Biochemist: The target is a RiboL-PSP-HEPN domain-containing protein from Alphaproteobacteria, possibly just one domain of it. The site is mostly helical, and the starting design is an 80-residue minibinder.

Target: MIAKSYILENLRNLDAAYKKADSAKHGLYFSKLAVLELCGWIEISMDDMVDRFSKRVLNNEDNLKYVTKDVIRKTSGFDYKQNFRMMIVKTAGICNCERIEDSIPPAVLVPFAAELGNLKSVRDRLAHTYVKGTTASIDAPSVTKARFEPIFVGLKAFDEKLRSIN

Starting binder: SRKRYWRLIIPFYRLMLESLDELDKLDEESLEEVKEKLKEKFLEYAKSDDDDDDDDIEEAERLFDRFFKNFMEQFKSDKK

The two are predicted to dock like this:
Amino acid sequence: MIAKSYILENLRNLDAAYKKADSAKHGLYFSKLAVLELCGWIEISMDDMVDRFSKRVLNNEDNLKYVTKDVIRKTSGFDYKQNFRMMIVKTAGICNCERIEDSIPPAVLVPFAAELGNLKSVRDRLAHTYVKGTTASIDAPSVTKARFEPIFVGLKAFDEKLRSIN
Amino acid sequence: SRKRYWRLIIPFYRLMLESLDELDKLDEESLEEVKEKLKEKFLEYAKSDDDDDDDDIEEAERLFDRFFKNFMEQFKSDKK
């Protein structure tokens, strides 16, 4: 099951702090943290989903170590095709991955993949800590908060499909 | 690693944002004392990250020093 209460609380608190901010500078920092928090929640949720699946279907300790070390630890990022899909393929296999994708409505899958790509672009810009040019382009926390829903629906759909594999 | 960077920048930012008012009042004489106190709090948080690898603590120290330097350079330039 995808844990969501802590990220929703964090985003709500950051949105409130942004609205009460004493300066545009402080508002900028709250906006940056909102993006970082959401992205962190996404990566933790993807890692946890794969970990729970693997621990349920695998018994061999070397195979469980492979998932922890070579799938989870070595996946840095949350792009659908480059990161998340590859985690599913490496643990559930390409045949199961195709079946899962076919079973998820496009109305869920398409916005899920698109929002992951949008957020990755935003987080990549934050990796460049250079102030000029990036400060004016950071969305308010309320906008970042709105990205939660299509991502959560997609994560939930994949978690449910993985849980149905024996 | 790049994954650990993104995981640790979150508690770093939380700590710095909780301290914004104190950071606005800093003079050059107390900066190192405040840095070391914030670093200690950050490392306590990094230790509770369920990672038992001692090399991860050394990485967390290096990441804090980099995060703090970058944050304060931007913070000071934005102040005036």
């Amino acid at each position: 099951m995808i844990a969501k209460s802590y990220i929703l609380e964090n985003l709500r608190n950051l949105d409130a702090a942004y609205k009460k901010a004493d300066s545009a500078k402080h508002g900028l920092y709250f906006s940056k943290l909102a993006v970082l928090e959401l992205c962190g929640w996404i990566e933790i949720s993807m890692d946890d989903m794969v970990d729970r699946f693997s621990k349920r279907v695998l018994n061999n300790e070397d195979n469980l170590k492979y998932v922890t070390k070579d799938v989870i630890r070595k996946t840095s990022g949350f792009d659908y095709k480059q990161n998340f899909r590859m985690m599913i393929v490496k643990t559930a296999g390409i045949c199961n991955c195709e079946r899962i994708e076919d079973s998820i409505p496009p109305a869920v899958l398409v916005p899920f993949a698109a929002e992951l790509g949008n957020l990755k672009s935003v987080r990549d810009r934050l990796a460049h800590t250079y102030v000029k040019g990036t400060t004016a382009s950071i969305d308010a926390p309320s906008v970042t908060k709105a990205r939660f829903e299509p991502i959560f629906v997609g994560l939930k759909a994949f978690d449910e499909k993985l849980r149905s594999i024996n | 690693s790049r994954k650990r960077y993104w995981r640790l920048i979150i508690p770093f930012y939380r700590l710095m944002l909780e301290s914004l008012d104190e950071l606005d009042k800093l003079d050059e004489e107390s900066l190192e004392e405040v840095k070391e106190k914030l670093k200690e709090k950050f490392l306590e948080y990094a230790k509770s990250d369920d990672d038992d690898d001692d090399d991860d603590i050394e990485e967390a120290e290096r990441l804090f020093d980099r995060f703090f330097k970058n944050f304060m350079e931007q913070f000071k330039s934005d102040k005036k």

Structural biologist: Every structure and outcome here is a model's prediction, with nothing measured experimentally.

Biochemist: Binder Trp6 rests against target Leu36, Arg123 and Ala127. Does swapping tryptophan 6 to glutamate weaken binding?

Structural biologist: Yes, the prediction is far weaker, with no reliable placement. A charged side chain probably cannot replace that broad hydrophobic surface.

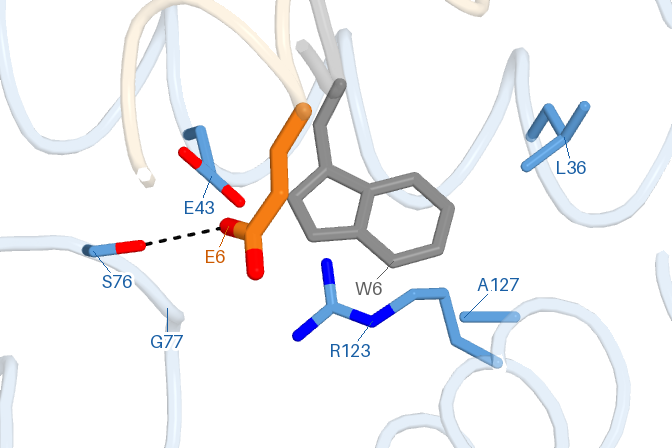
Tryptophan 6 to glutamate near target Leu36, Arg123 and Ala127, with the old side chain gray, the new orange and target residues blue. These views use one predicted model apiece and draw its polar contacts as dashes; the description keeps to bonds found in a majority of the models.

Biochemist: Take isoleucine 10 to tyrosine, glutamine 74 to glycine and aspartate 78 to phenylalanine. The isoleucine contacts target Leu36 and Glu37, the glutamine grazes Lys32, and the aspartate meets Lys25 and Tyr29. Does the hold change?

Structural biologist: It loses much of its predicted hold and docks uncertainly. Crowding or a loosened helix could contribute, but the swaps cannot be separated.

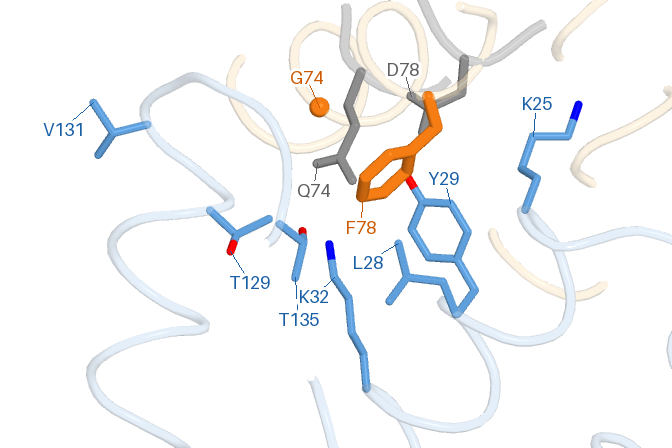
Aspartate 78 to phenylalanine and glutamine 74 to glycine, near target Lys25, Tyr29 and Lys32.

Biochemist: Binder Tyr13 lies against target Lys32 and Leu36. Does tyrosine 13 to histidine reduce affinity?

Structural biologist: Yes, predicted affinity falls sharply. Histidine keeps only Leu36, suggesting that the larger ring is needed to reach Lys32.

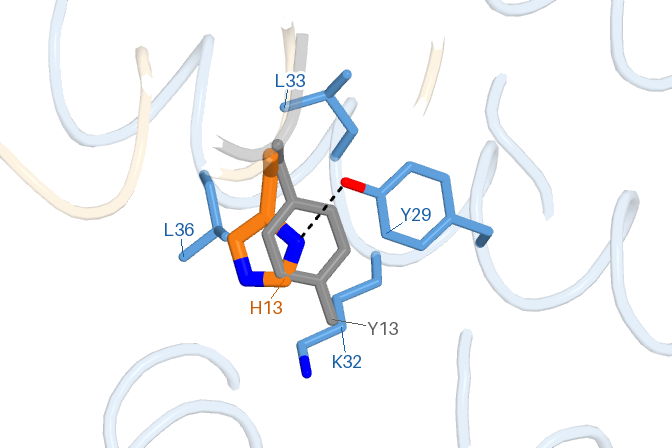
Tyrosine 13 to histidine, near target Lys32 and Leu36.

Biochemist: Consider tyrosine 13 to glutamine, arginine 14 to glutamine and leucine 20 to arginine. Besides that tyrosine's packing, the arginine pairs with target Glu37 and the leucine touches His26 and Tyr29. Where does this land?

Structural biologist: Far below the running best, with no dependable predicted arrangement. Removing packing and a salt bridge together may be too much.

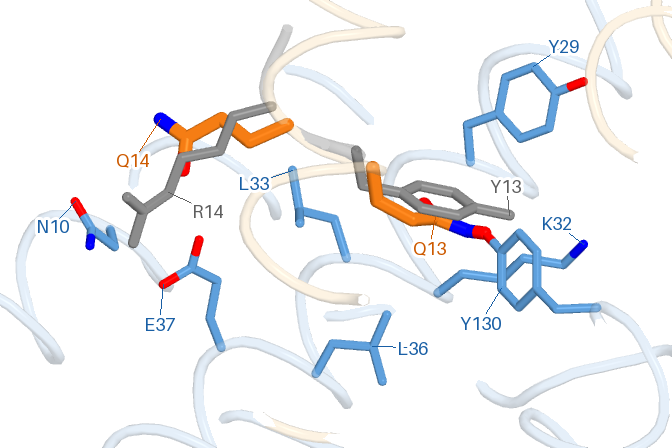
Tyrosine 13 and arginine 14 to glutamine, near target Lys32, Leu36 and Glu37.

Biochemist: Both binder Ile9 and Ile10 touch target Leu36. Claim: isoleucine 9 to arginine, isoleucine 10 to leucine and glutamine 74 to methionine improve binding. Agree?

Structural biologist: Disagree; modelled binding is far worse. The binder repositions, its arginine meeting target Glu37, its leucine Leu14, and its methionine Lys32, Leu36 and Leu126. These contacts apparently cannot replace the original fit.

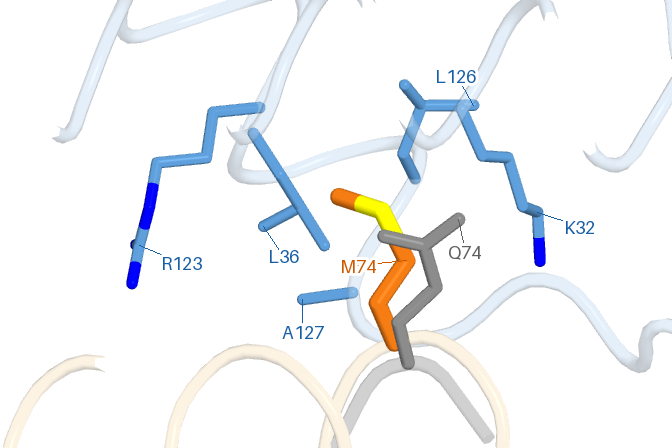
Glutamine 74 to methionine near target Lys32, Leu36 and Leu126, with the old binder overlaid on the new pose.

Biochemist: Do isoleucine 10 to proline, leucine 20 to aspartate and lysine 79 to isoleucine weaken binding? The first two have the packing described earlier; the lysine only brushes target Lys25.

Structural biologist: Yes, it is predicted to be weaker. The aspartate bonds with target Lys25 and His26 but leaves Tyr29, and the proline keeps only Leu36. Proline may also distort the helix.

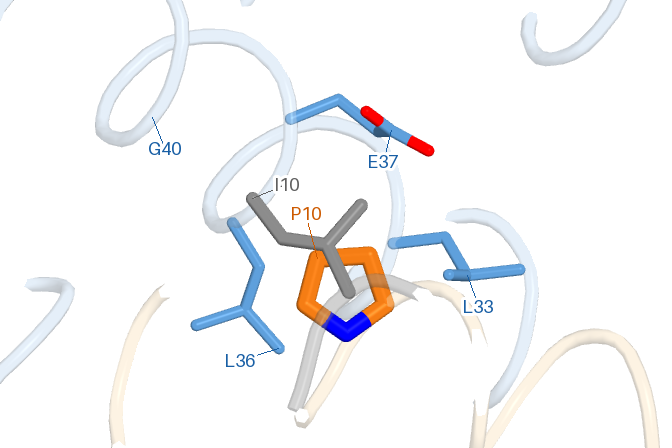
Isoleucine 10 to proline, near target Leu36 and Glu37.

Biochemist: Binder Lys3 pairs with target Asp47, hydrogen-bonds to the Ile72 and Thr75 backbone, and contacts Arg73 and Ser76. Does lysine 3 to aspartate change the hold?

Structural biologist: Yes, the modelled hold is far poorer. Aspartate merely skims Ser76, although binder Arg2 picks up target Glu43 and Asp47. This spot likely needs a long, positive hydrogen-bond donor.

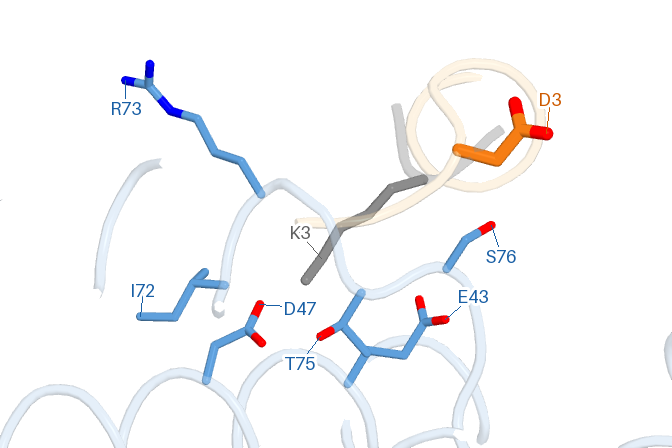
Lysine 3 to aspartate, near target Asp47, Ile72, Thr75 and Ser76.

Biochemist: Binder Gln74 only grazes target Leu28, Tyr29, Lys32 and Thr129. Does glutamine 74 to glutamate reduce affinity?

Structural biologist: No, predicted affinity rises, making this the running best. Glutamate forms a salt bridge with target Lys32, hydrogen-bonds to Thr135 and lies against Tyr29. Adding complementary charge at the same size probably outweighs binder Arg7 losing target Asp47.

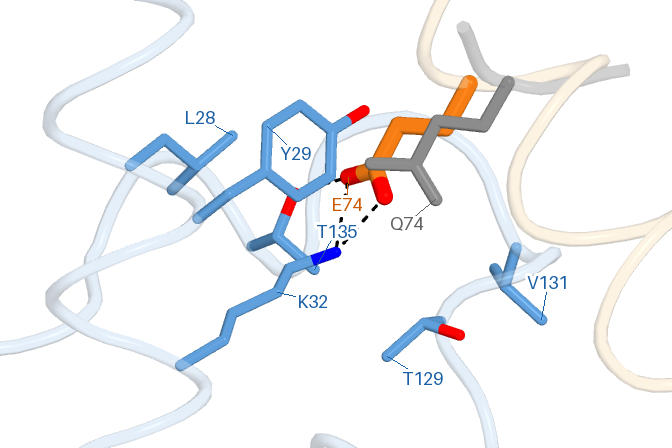
Glutamine 74 to glutamate, near target Tyr29, Lys32 and Thr135.

Biochemist: Where do arginine 2 to glutamate, leucine 17 to valine and asparagine 70 to glutamate land? The arginine brushes target Ser76 and Ala127, the leucine contacts Tyr29, Phe30 and Leu33, and the asparagine has no lasting partner.

Structural biologist: Above the running best in the predictions, so all three carry forward. Valine keeps leucine's partners, and binder Leu20 regains target Tyr29, lost in the previous variant. The patch may fit more snugly, but no swap earns individual credit.

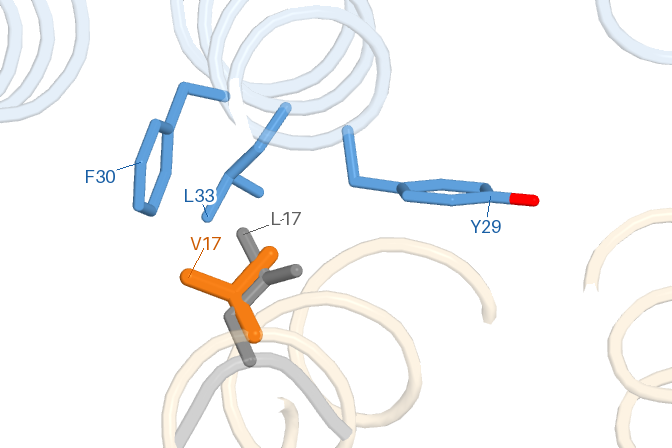
Leucine 17 to valine, near target Tyr29, Phe30 and Leu33.

Biochemist: Claim: isoleucine 9 to leucine, against target Leu36, improves binding. Agree?

Structural biologist: Disagree; predicted binding is about equal, so isoleucine stays. Leucine keeps that contact, and either shape seems adequate.

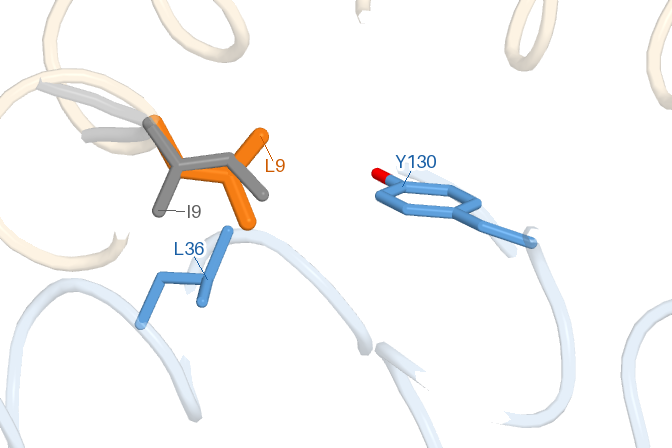
Isoleucine 9 to leucine, near target Leu36 and Tyr130.

Biochemist: Do tryptophan 6 to phenylalanine, leucine 8 to valine and lysine 80 to asparagine weaken binding? Only the tryptophan has steady partners, target Leu36, Arg123 and Ala127.

Structural biologist: Yes, computed binding is weaker. Phenylalanine and binder Ile9 both lose target Leu36, and binder Glu2 approaches the like-charged target Asp124. Either change could contribute.

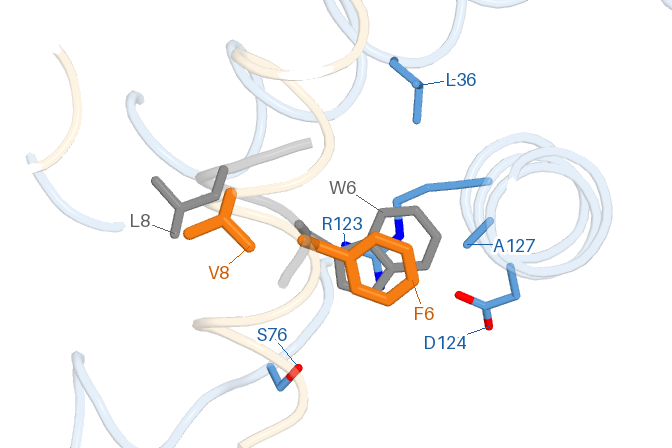
Tryptophan 6 to phenylalanine and leucine 8 to valine, near target Leu36, Arg123 and Ala127.

Biochemist: What about tryptophan 6 to phenylalanine with lysine 3 to arginine and methionine 16 to valine? The lysine pairs with target Asp47; the methionine has no regular contact. Any different hold?

Structural biologist: Not really in the model, so none is kept. Arginine preserves lysine's bonds, and valine reaches target Tyr29. Phenylalanine again misses Leu36, so that loss seems tolerable in some combinations.

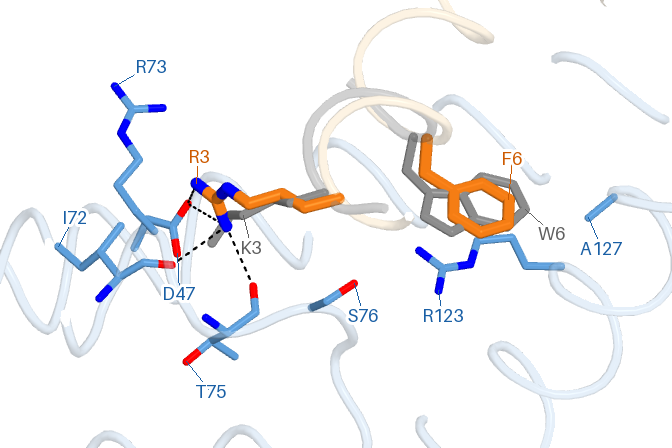
Lysine 3 to arginine and tryptophan 6 to phenylalanine, near target Asp47, Arg123 and Ala127.

Biochemist: Binder Phe75 lies against target Lys25 and Tyr29. Does phenylalanine 75 to aspartate reduce affinity?

Structural biologist: Yes, expected affinity drops. Aspartate pairs with Lys25 and hydrogen-bonds to Tyr29, but these bonds apparently cannot repay the lost ring packing.

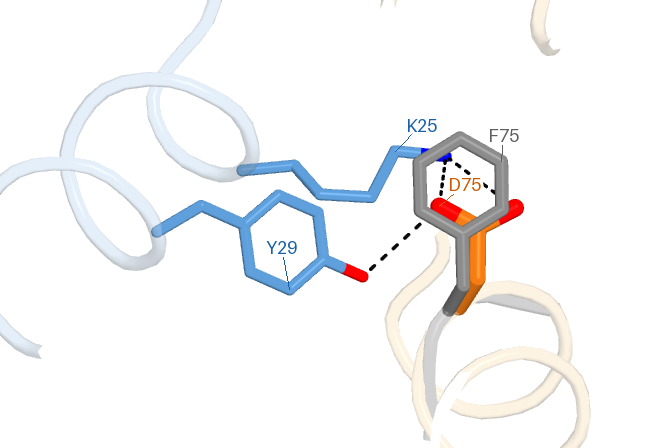
Phenylalanine 75 to aspartate, near target Lys25 and Tyr29.

Biochemist: Where do arginine 14 to glutamate, leucine 20 to tyrosine and glutamate 73 to aspartate land? The arginine contacts target Leu33 and Glu37, the leucine His26, Tyr29 and Phe30, and the glutamate nothing consistently.

Structural biologist: Below the running best, by prediction. Binder Glu14 faces target Glu37, probably turning attraction into repulsion, while tyrosine misses Phe30. Their shares are unclear.

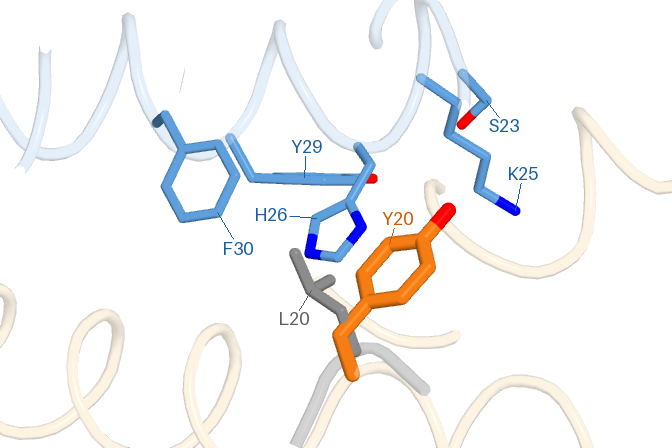
Leucine 20 to tyrosine, near target His26, Tyr29 and Phe30.

Biochemist: Binder Asp21 sits near target Asp22. Claim: aspartate 21 to lysine improves binding. Agree?

Structural biologist: Disagree; modelled binding is about equal, and aspartate stays. Lysine does pair with Asp22, but water may screen charges at this edge.

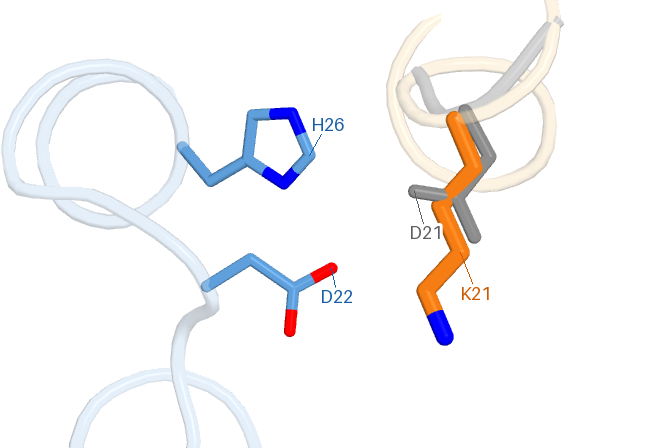
Aspartate 21 to lysine, near target Asp22 and His26.

Biochemist: Do lysine 3 to arginine, aspartate 21 to proline and lysine 41 to glutamate weaken binding? The first two old residues adjoin target Asp47 and Asp22 respectively; the third has no stable partner.

Structural biologist: No, predicted binding is essentially unchanged, and none carries forward. Arginine again seems to stand in for lysine, while proline only brushes target His26.

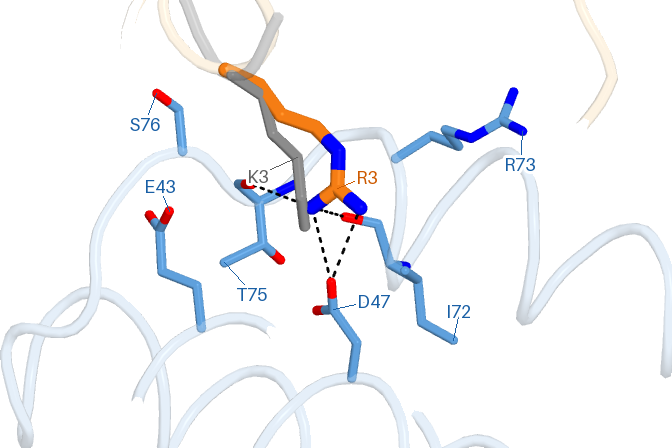
Lysine 3 to arginine, near target Asp47, Ile72 and Thr75.

Biochemist: Binder Lys76 makes no lasting target contact. Does lysine 76 to methionine change the hold?

Structural biologist: Not appreciably in the prediction, so lysine stays. Methionine finds no partner either, which likely explains it.

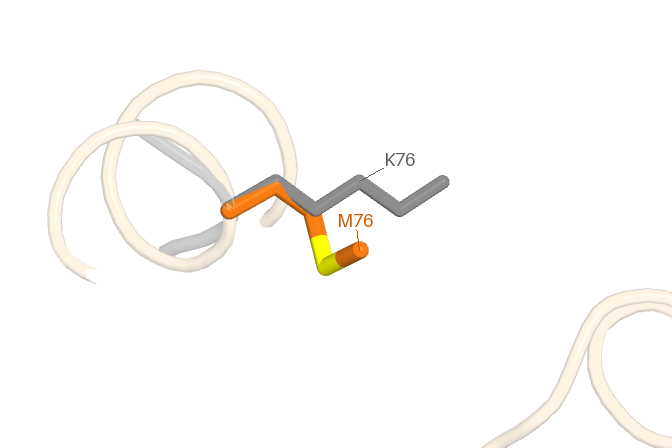
Lysine 76 to methionine, with no target residue close enough to draw.

Biochemist: Binder Phe71 rests on target Tyr29. Does phenylalanine 71 to methionine reduce affinity?

Structural biologist: Yes, computed affinity decreases. Methionine still touches Tyr29, but binder Phe75 loses its backbone hydrogen bond there. A rigid ring may support this region better.

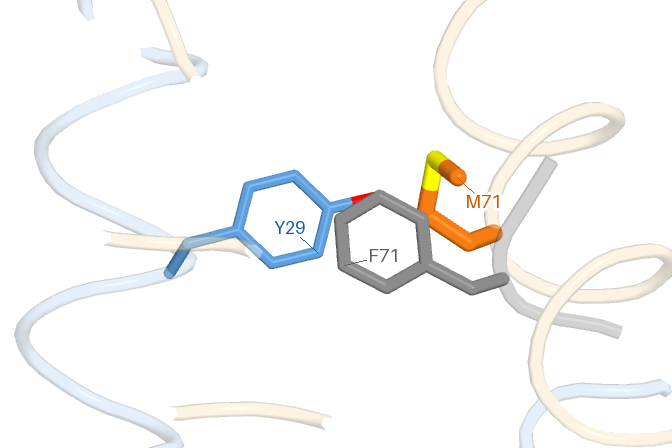
Phenylalanine 71 to methionine, near target Tyr29.

Biochemist: Which design comes out best overall?

Structural biologist: The one combining glutamine 74 to glutamate, arginine 2 to glutamate, leucine 17 to valine and asparagine 70 to glutamate. It is predicted to bind far better than the start, with a confidently modelled interface.

Final binder: SEKRYWRLIIPFYRLMVESLDELDKLDEESLEEVKEKLKEKFLEYAKSDDDDDDDDIEEAERLFDRFFKEFMEEFKSDKK

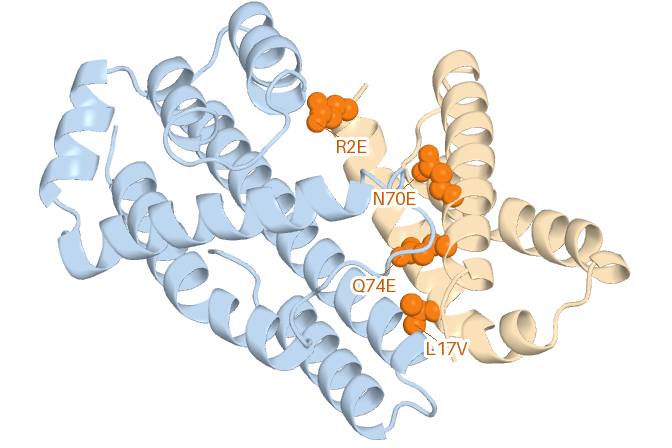
The final complex, with the target pale blue, the binder pale orange and side chains differing from the start as orange spheres.

Biochemist: So what does this target want?

Structural biologist: The predictions favor a long positive side chain at binder position 3 for target Asp47 and the nearby backbone, and glutamate at 74 for target Lys32. Combined swaps also suggest keeping binder Arg14 opposite target Glu37.

Between these charges, they favor hydrophobic packing. Target Leu36 takes aromatics at binder positions 6 and 13 and aliphatics at 9 and 10. Around target Tyr29, the preference is for binder Val17, Leu20, Phe71 and Phe75.

They disfavor acids at binder positions 3, 6 and 75, histidine at 13 and methionine at 71. An added salt bridge appears no guarantee of improvement, especially when it costs packing.